# Mutating a nanobody against a bacterial PC4 domain protein

An asparagine, set between a lysine and an alanine at the end of a strand, meets all three binding loops (CDRs) of the starting nanobody. It belongs to the target, a bacterial transcriptional coactivator p15 (PC4) C-terminal domain-containing protein.

Target sequence: MSEVISRVPKNAREVLFLSLSEFKGHRLIDFRVHVPGDKEEEWVPTRKGVSLAVGLYPAFKQALAELEAALLEQGLLDPEDLEATQ

Starting nanobody: QVKLQESGGGLVQPGGSLRLSCASSVPIIKLVDLGWYRQAPGKQRELVAGIDSDGRIIYADSVKGRFTISRDDAKNTVFLQMNSLTTEDTAVYYCNAFRVRALGLYSYWGQGTQVTVSS

This is the structural model for those sequences.
């Protein structure tokens, strides 16, 4: 059983799904590109994605913090782009 | 906000060439799905060419082999090179791009530039 937690638009035709799932008794975090299906509002998973054991989350979170700092320092991301409640 | 401005349109004879430019007010490396659309009088707007977020390029069948989309990140500009033009290419050409922000995907359009192919 997979539970979709969040969706990040990747572009006009693709959405990155963030899901919690289970495979052979292991709890996984899944990041996976989805594309439109044949039916309206239907999203179909693709082979483009990665699954991480839940236990890797602390290291992943730290890595994202470092990436964010680098993006801001290099001017590739503006602080206002990070405002989530607007 | 993102502002997109097209230029390079005009009147050209059949068989001729034009190069359209789309200047962005923000670095185009911060945008995704860069594209050109066109709309002829009385017709629906249609995709002409696009560069997706993975760098893949797509063309409408009617322009394949004649048009080339490209980007210059240093100049914050997307281009459409149009060769072997025919009267069927007469339309207003629009630049389109998307920006992904925390709250969603946002679409931006230029004002358009007229291309007229006439003998």
């Amino acid at each position: 059983m997979s539970e979709v937690i969040s969706r990040v638009p990747k572009n006009a035709r693709e959405v990155l799904f963030l899901s919690l799932s289970e495979f052979k008794g292991h709890r996984l975090i899944d990041f996976r590109v989805h594309v439109p299906g044949d039916k309206e509002e239907e999203w179909v998973p693709t082979r483009k994605g990665v699954s991480l054991a839940v236990g890797l989350y602390p290291a992943f979170k730290q890595a994202l913090a470092e990436l964010e700092a680098a993006l801001l320092e290099q001017g590739l991301l503006d602080p206002e782009d990070l405002e989530a409640t607007q | 906000q993102v502002k997109l401005q097209e230029s390079g349109g005009g009147l050209v004879q059949p068989g001729g060439s034009l190069r359209l430019s789309c200047a962005s007010s923000v670095p185009i490396i911060k945008l995704v799905d860069l594209g050109w659309y066109r709309q002829a009088p009385g017709k629906q707007r249609e995709l002409v060419a696009g560069i997706d977020s993975d760098g893949r390029i797509i063309y409408a069948d009617s322009v394949k082999g004649r048009f080339t989309i490209s980007r210059d990140d240093a100049k914050n500009t997307v281009f459409l090179q149009m060769n072997s033009l025919t009267t069927e290419d007469t339309a207003v050409y629009y630049c389109n791009a998307f920006r992904v922000r925390a709250l969603g995907l946002y679409s931006y359009w230029g004002q358009g530039t007229q291309v007229t192919v006439s003998s």

All structures and binding outcomes here come from computation, not measurement. Each step mutates the template, the best design so far, and is compared with it. Mutated residues are always the nanobody's, numbered sequentially rather than by an antibody scheme.

## 1. K30L and R56S

With K30L and R56S, the predicted hold on the target is looser. In CDR1, K30 lies against target L76 and forms a salt bridge with D78, which leucine cannot do. The variant has no reliable pose, and removing CDR2's R56 from near the like-charged target K48 is not enough to rescue it.

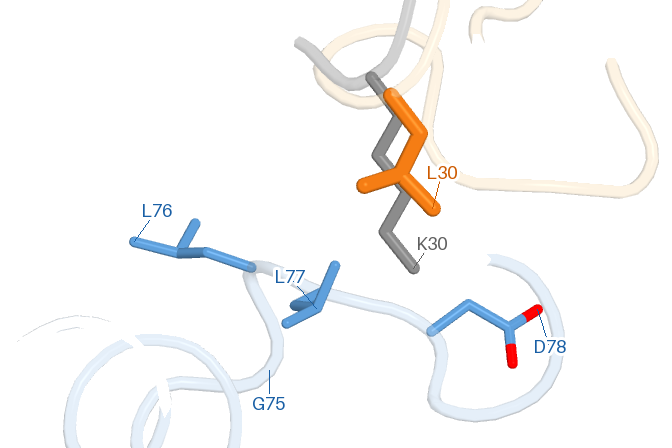
K30L near target L76 and D78, with the old side chain gray, the new one orange and target residues blue. Throughout, dashed lines are the polar contacts of just the one model drawn; the discussion ignores those that don't recur across predictions.

## 2. F98Y and L105D

F98Y and L105D push predicted binding downward. In CDR3, F98 rests on target A12, and L105 on P9 and N11. Adding a hydroxyl and a charge may spoil this largely nonpolar contact, although the new pose is too uncertain to confirm it.

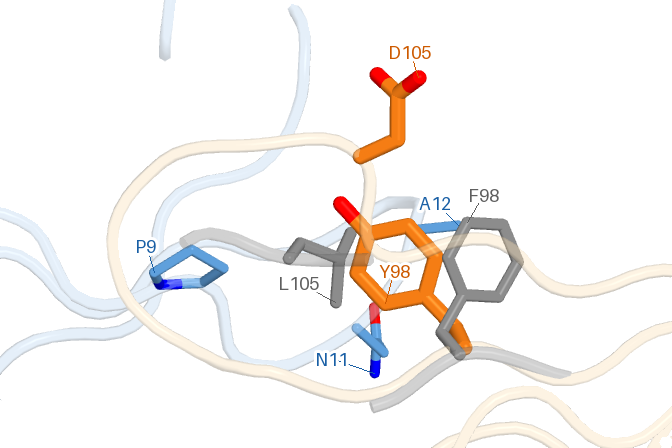
L105D and F98Y, overlaid on the earlier pose, near target P9, N11 and A12.

## 3. K30L and R99F

For K30L with R99F, the computed call is worse. Both mutations remove a cation paired with a target aspartate, D78 for K30 and D81 for R99. No dependable pose emerges. Both K30L variants fall behind, which suggests that the lysine is useful.

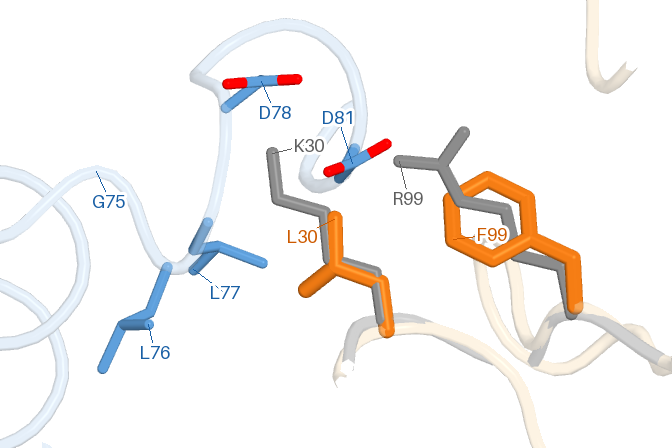
K30L and R99F, overlaid on the earlier pose, near target L76, D78 and D81.

## 4. I29V and D33Q

Modelled engagement of the target wanes with I29V and D33Q. Valine shortens the side chain touching target L76, while glutamine lengthens one that contacts N11 and hydrogen-bonds to the A12 backbone. Either could disturb CDR1, but the model cannot place the variant with confidence.

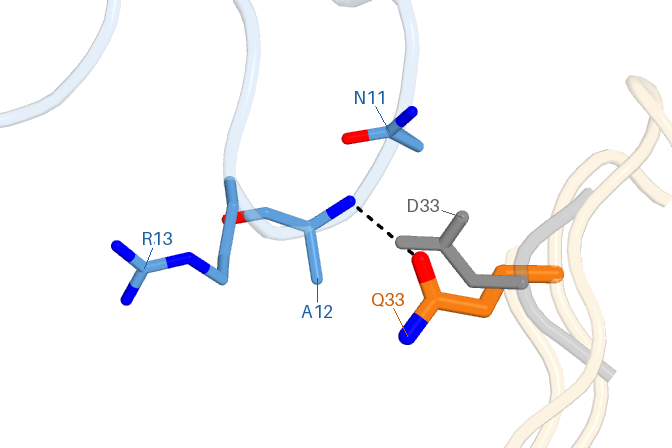
D33Q beside target N11, A12 and R13.

## 5. S53L and R99Y

S53L and R99Y leave the predicted hold neither tighter nor looser. Leucine gives up the hydrogen bonds from S53 to target K10 and N11, and Y99 only grazes D81. Nanobody D54 also loses its salt bridge to K48. A new contact between nanobody L103 and target V8 may compensate. The starting design remains the template.

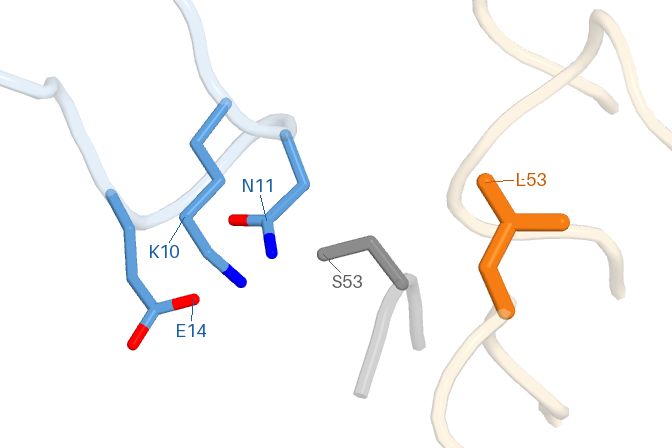
S53L beside target K10, N11 and E14.

## 6. D54P and R101S

D54P and R101S lower predicted binding. D54 bridges target K10 and K48, and R101 hydrogen-bonds to the E80 backbone. Proline removes the charge and constrains CDR2, while serine has far less reach than arginine. Either may account for the unresolved pose.

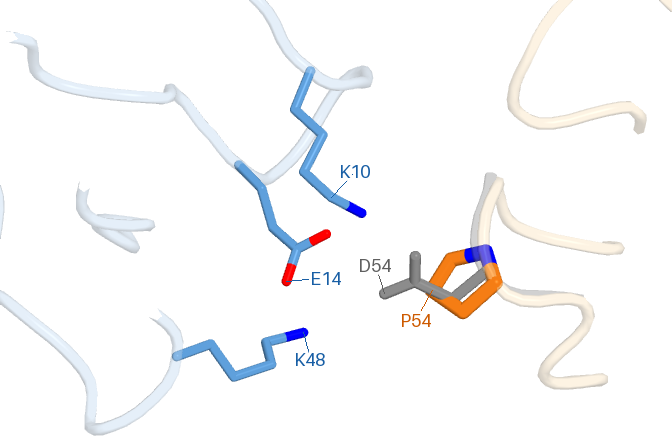
D54P, overlaid on the earlier pose, near target K10, E14 and K48.

## 7. I29F and S53D

For I29F with S53D, the computed call is better. F29 keeps the contact with target L76 using a larger hydrophobic surface. D53 still hydrogen-bonds to N11 and now forms a salt bridge with K10, plausibly outweighing repulsion from the nearby E14. Both mutations enter the template.

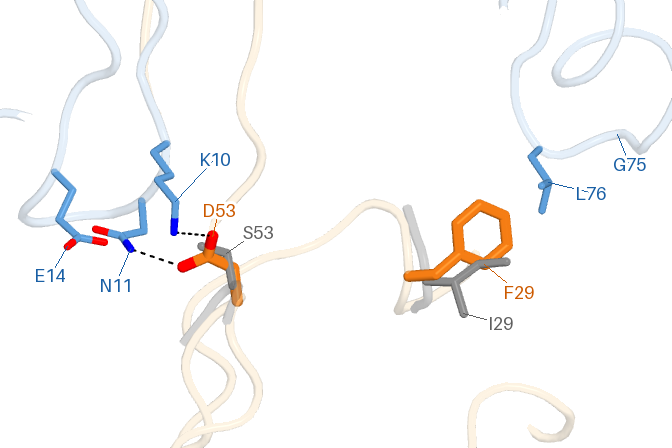
S53D and I29F with target K10, N11, E14 and L76.

## 8. F29E and R99I

Modelled engagement falls sharply with F29E and R99I. Glutamate puts a charge where a ring met target L76, a likely mismatch, and isoleucine cannot pair with D81 as R99 does. No trustworthy pose is found.

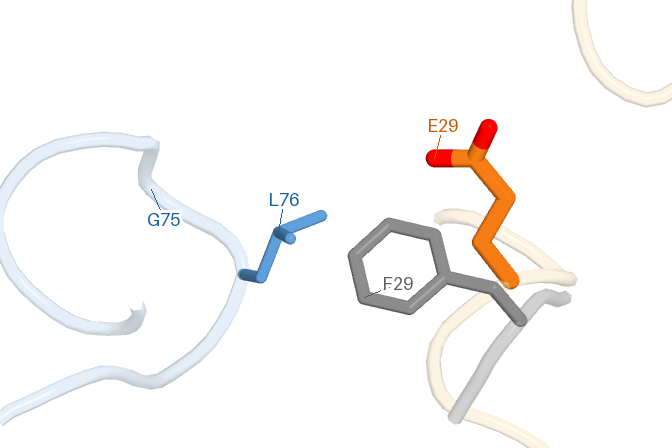
F29E beside target G75 and L76.

## 9. V32Y and D53A

With V32Y and D53A, the predicted hold is much looser. Tyrosine may crowd target N11, which V32 touches, and alanine can make neither the K10 salt bridge nor the N11 hydrogen bond. The pose is uncertain, so both explanations are tentative.

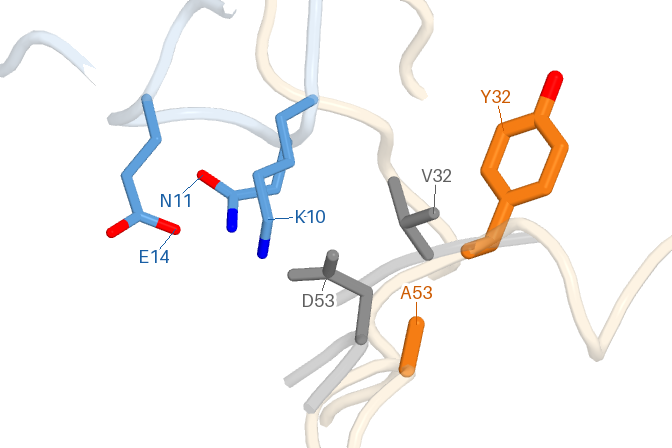
D53A and V32Y, overlaid on the earlier pose, near target K10, N11 and E14.

## 10. I58F, A102R and G104K

I58F, A102R and G104K push predicted binding strongly upward. Where A102 touched target A84, R102 hydrogen-bonds to the E83 backbone and lies against T85, and a long cation plausibly suits this acidic tail. Nanobody L103 gains contact with target V8. Position 58 has no lasting contact before or after, and position 104 still just brushes P9. Their separate contributions are unknown, and all three mutations enter the template.

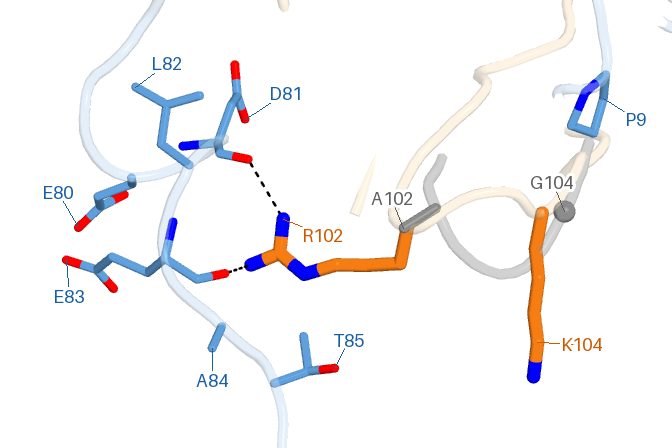
A102R and G104K with target P9 and the E80 to T85 stretch.

## 11. R102V and L103V

For R102V with L103V, the computed call is far worse. V102 touches target A84, as alanine did, and loses the E83 hydrogen bond and the T85 contact. V103 merely skims R7, V8 and P9, where leucine sat against V8. Reach appears to matter at this part of CDR3.

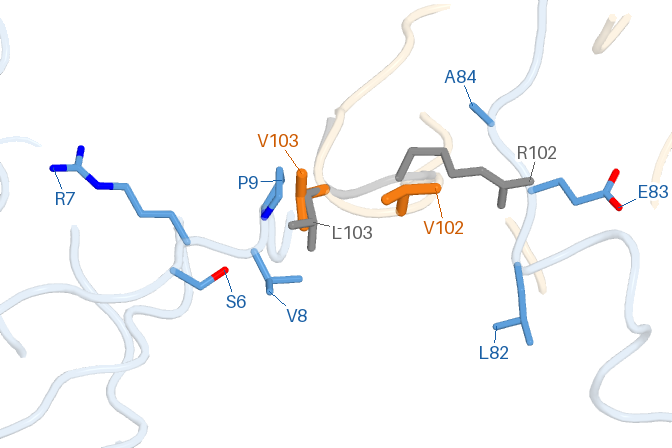
R102V and L103V with target R7 to P9, E83 and A84.

## 12. D33S and R99Q

Modelled engagement is essentially unchanged by D33S and R99Q. S33 keeps the hydrogen bond to the target A12 backbone, while Q99 lets go of D81. Nanobody D54 loses its K10 salt bridge, but nanobody D52 gains one with R13 and V32 meets K10, perhaps offsetting the losses. Neither mutation is kept.

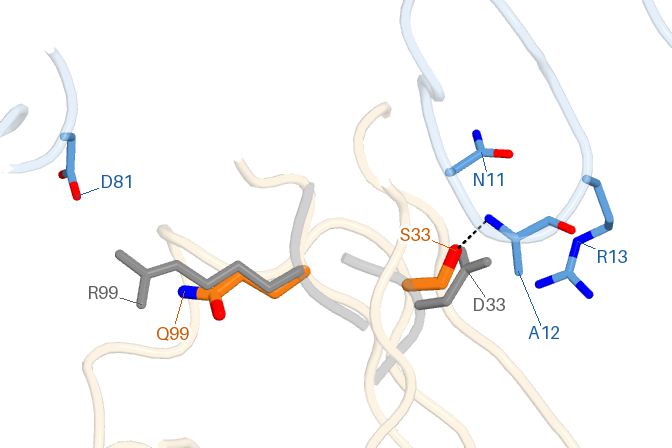
D33S and R99Q with target N11, A12, R13 and D81.

## 13. F29M, D53T and R56I

With F29M, D53T and R56I, the predicted hold is looser. M29 still touches target L76, and I56 makes no stable contact where arginine sat near K48. T53 hydrogen-bonds to K10 and N11, as serine did, but lacks the salt bridge. Losing that charge or the ring at 29 may explain the decline.

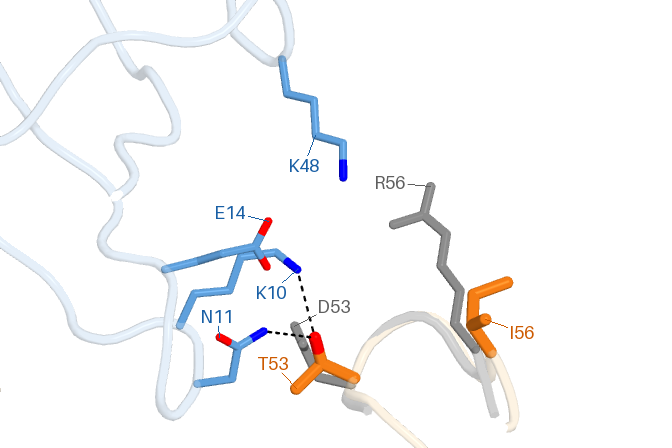
D53T and R56I with target K10, N11, E14 and K48.

## 14. D33S, D53Q and F98W

D33S, D53Q and F98W drive predicted binding steeply down. S33 and W98 both retain contact with target A12, but Q53 disengages from K10 and N11, and nanobody D54 loses K48. New contacts, including a salt bridge from nanobody R56 to target E14, do not make up the difference. Since step 12 tolerates D33S, the other mutations are likelier causes.

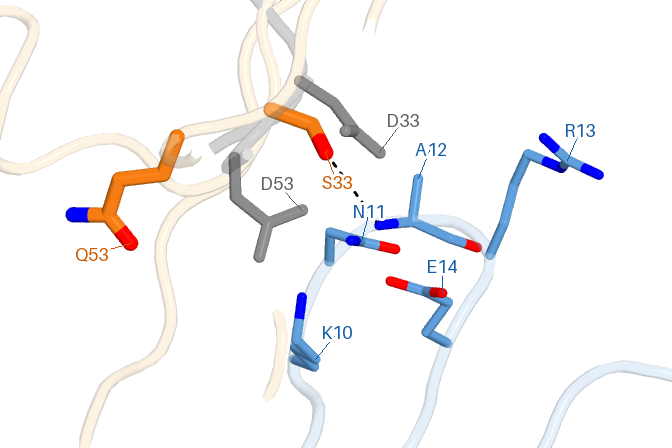
D33S and D53Q along target K10 to E14.

## 15. F29S and D33P

For F29S with D33P, the computed call is far worse, and the pose is unresolved. Serine offers target L76 little hydrophobic surface. Proline may distort CDR1 and cannot supply a side-chain hydrogen bond near A12.

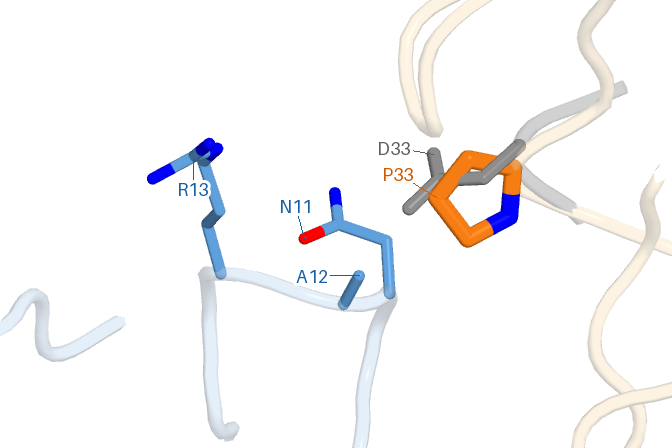
D33P, overlaid on the earlier pose, near target N11, A12 and R13.

## 16. L103D and L105M

Modelled engagement drops markedly with L103D and L105M. M105 preserves leucine's contacts with target P9, N11 and A12. D103 leaves V8 and only brushes R7 and P9, so a short, charged side chain at this nonpolar spot is the more probable cause.

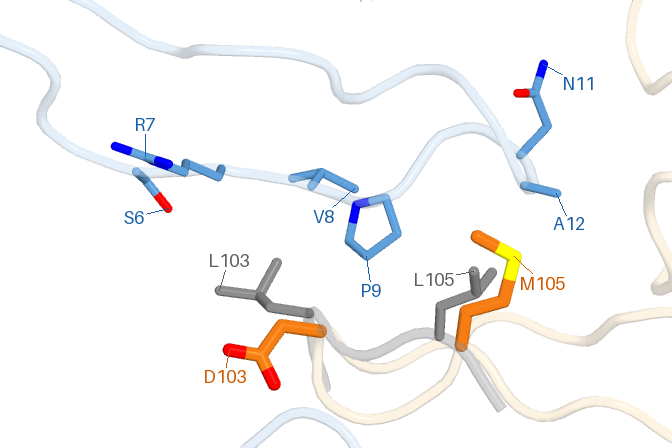
L105M and L103D with target R7 to P9, N11 and A12.

## 17. D33E and R56W

D33E and R56W leave the predicted hold about the same. E33 keeps the hydrogen bond to the target A12 backbone and reaches R13 to form a salt bridge, as nanobody D52 also does. W56 settles against R13, ending the like-charge pairing with K48. However, nanobody D53 loses K10 and N11, so gains and losses seem to cancel. The template stands.

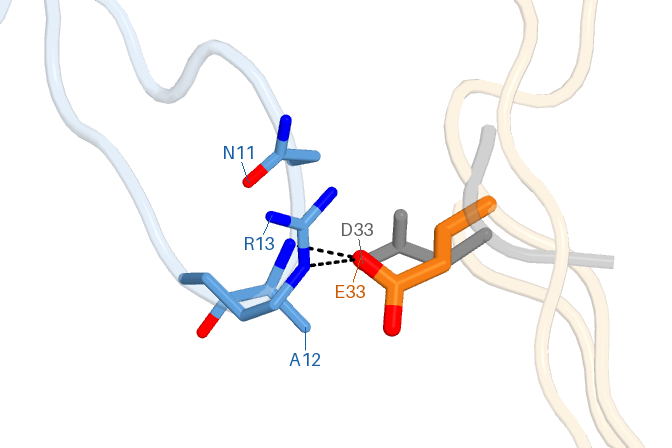
D33E beside target N11, A12 and R13.

## 18. D53H, L103Y and K104L

D53H, L103Y and K104L push predicted binding far downward. Histidine removes the negative charge facing target K10, tyrosine adds bulk at V8, and leucine strips a cation from a position that scarcely meets P9. Without a credible pose, the contacts cannot separate these effects.

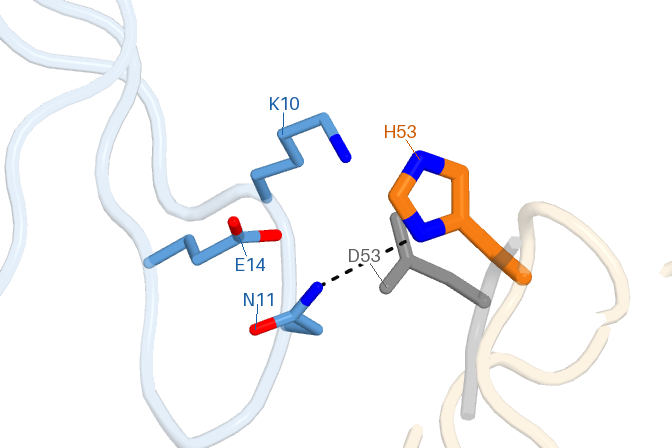
D53H beside target K10, N11 and E14.

## The resulting design

The best design comes from step 10 and carries I29F, S53D, I58F, A102R and G104K. It is predicted to bind far better than the start, with moderate confidence in the modelled interface.

Final sequence: QVKLQESGGGLVQPGGSLRLSCASSVPIFKLVDLGWYRQAPGKQRELVAGIDDDGRIFYADSVKGRFTISRDDAKNTVFLQMNSLTTEDTAVYYCNAFRVRRLKLYSYWGQGTQVTVSS

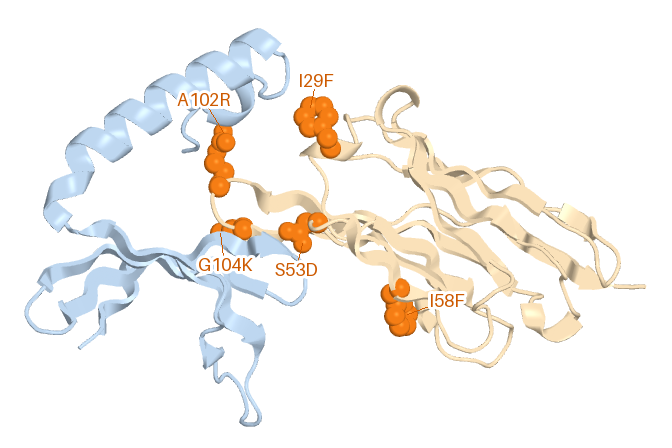
The final complex, with the target pale blue, the nanobody pale orange and side chains that differ from the start as orange spheres.

## What the target wants

The predictions favor a binder that wraps the target's V8 to A12 stretch. Nonpolar L103, V100, L105, F98 and V32 cover it, while acidic D53 and D54 face target K10, with D54 also reaching K48. Position 33 suits a side chain that hydrogen-bonds to the A12 backbone, and serine and glutamate can each do so in place of aspartate.

Toward the target's C-terminus, the models favor a large hydrophobic residue at 29 against L76 and a long cation at 102 beside E83. Nanobody K30 and R99 both pair with target D81 in the final model, although R99 is replaced twice without net loss.

The predictions argue against small or charged residues at 29 and 103, aspartate at 105, proline at 33 or 54, and losing the lysine at 30. They also disfavor neutral replacements for D53. Because every step combines mutations, these preferences are inferences rather than isolated effects.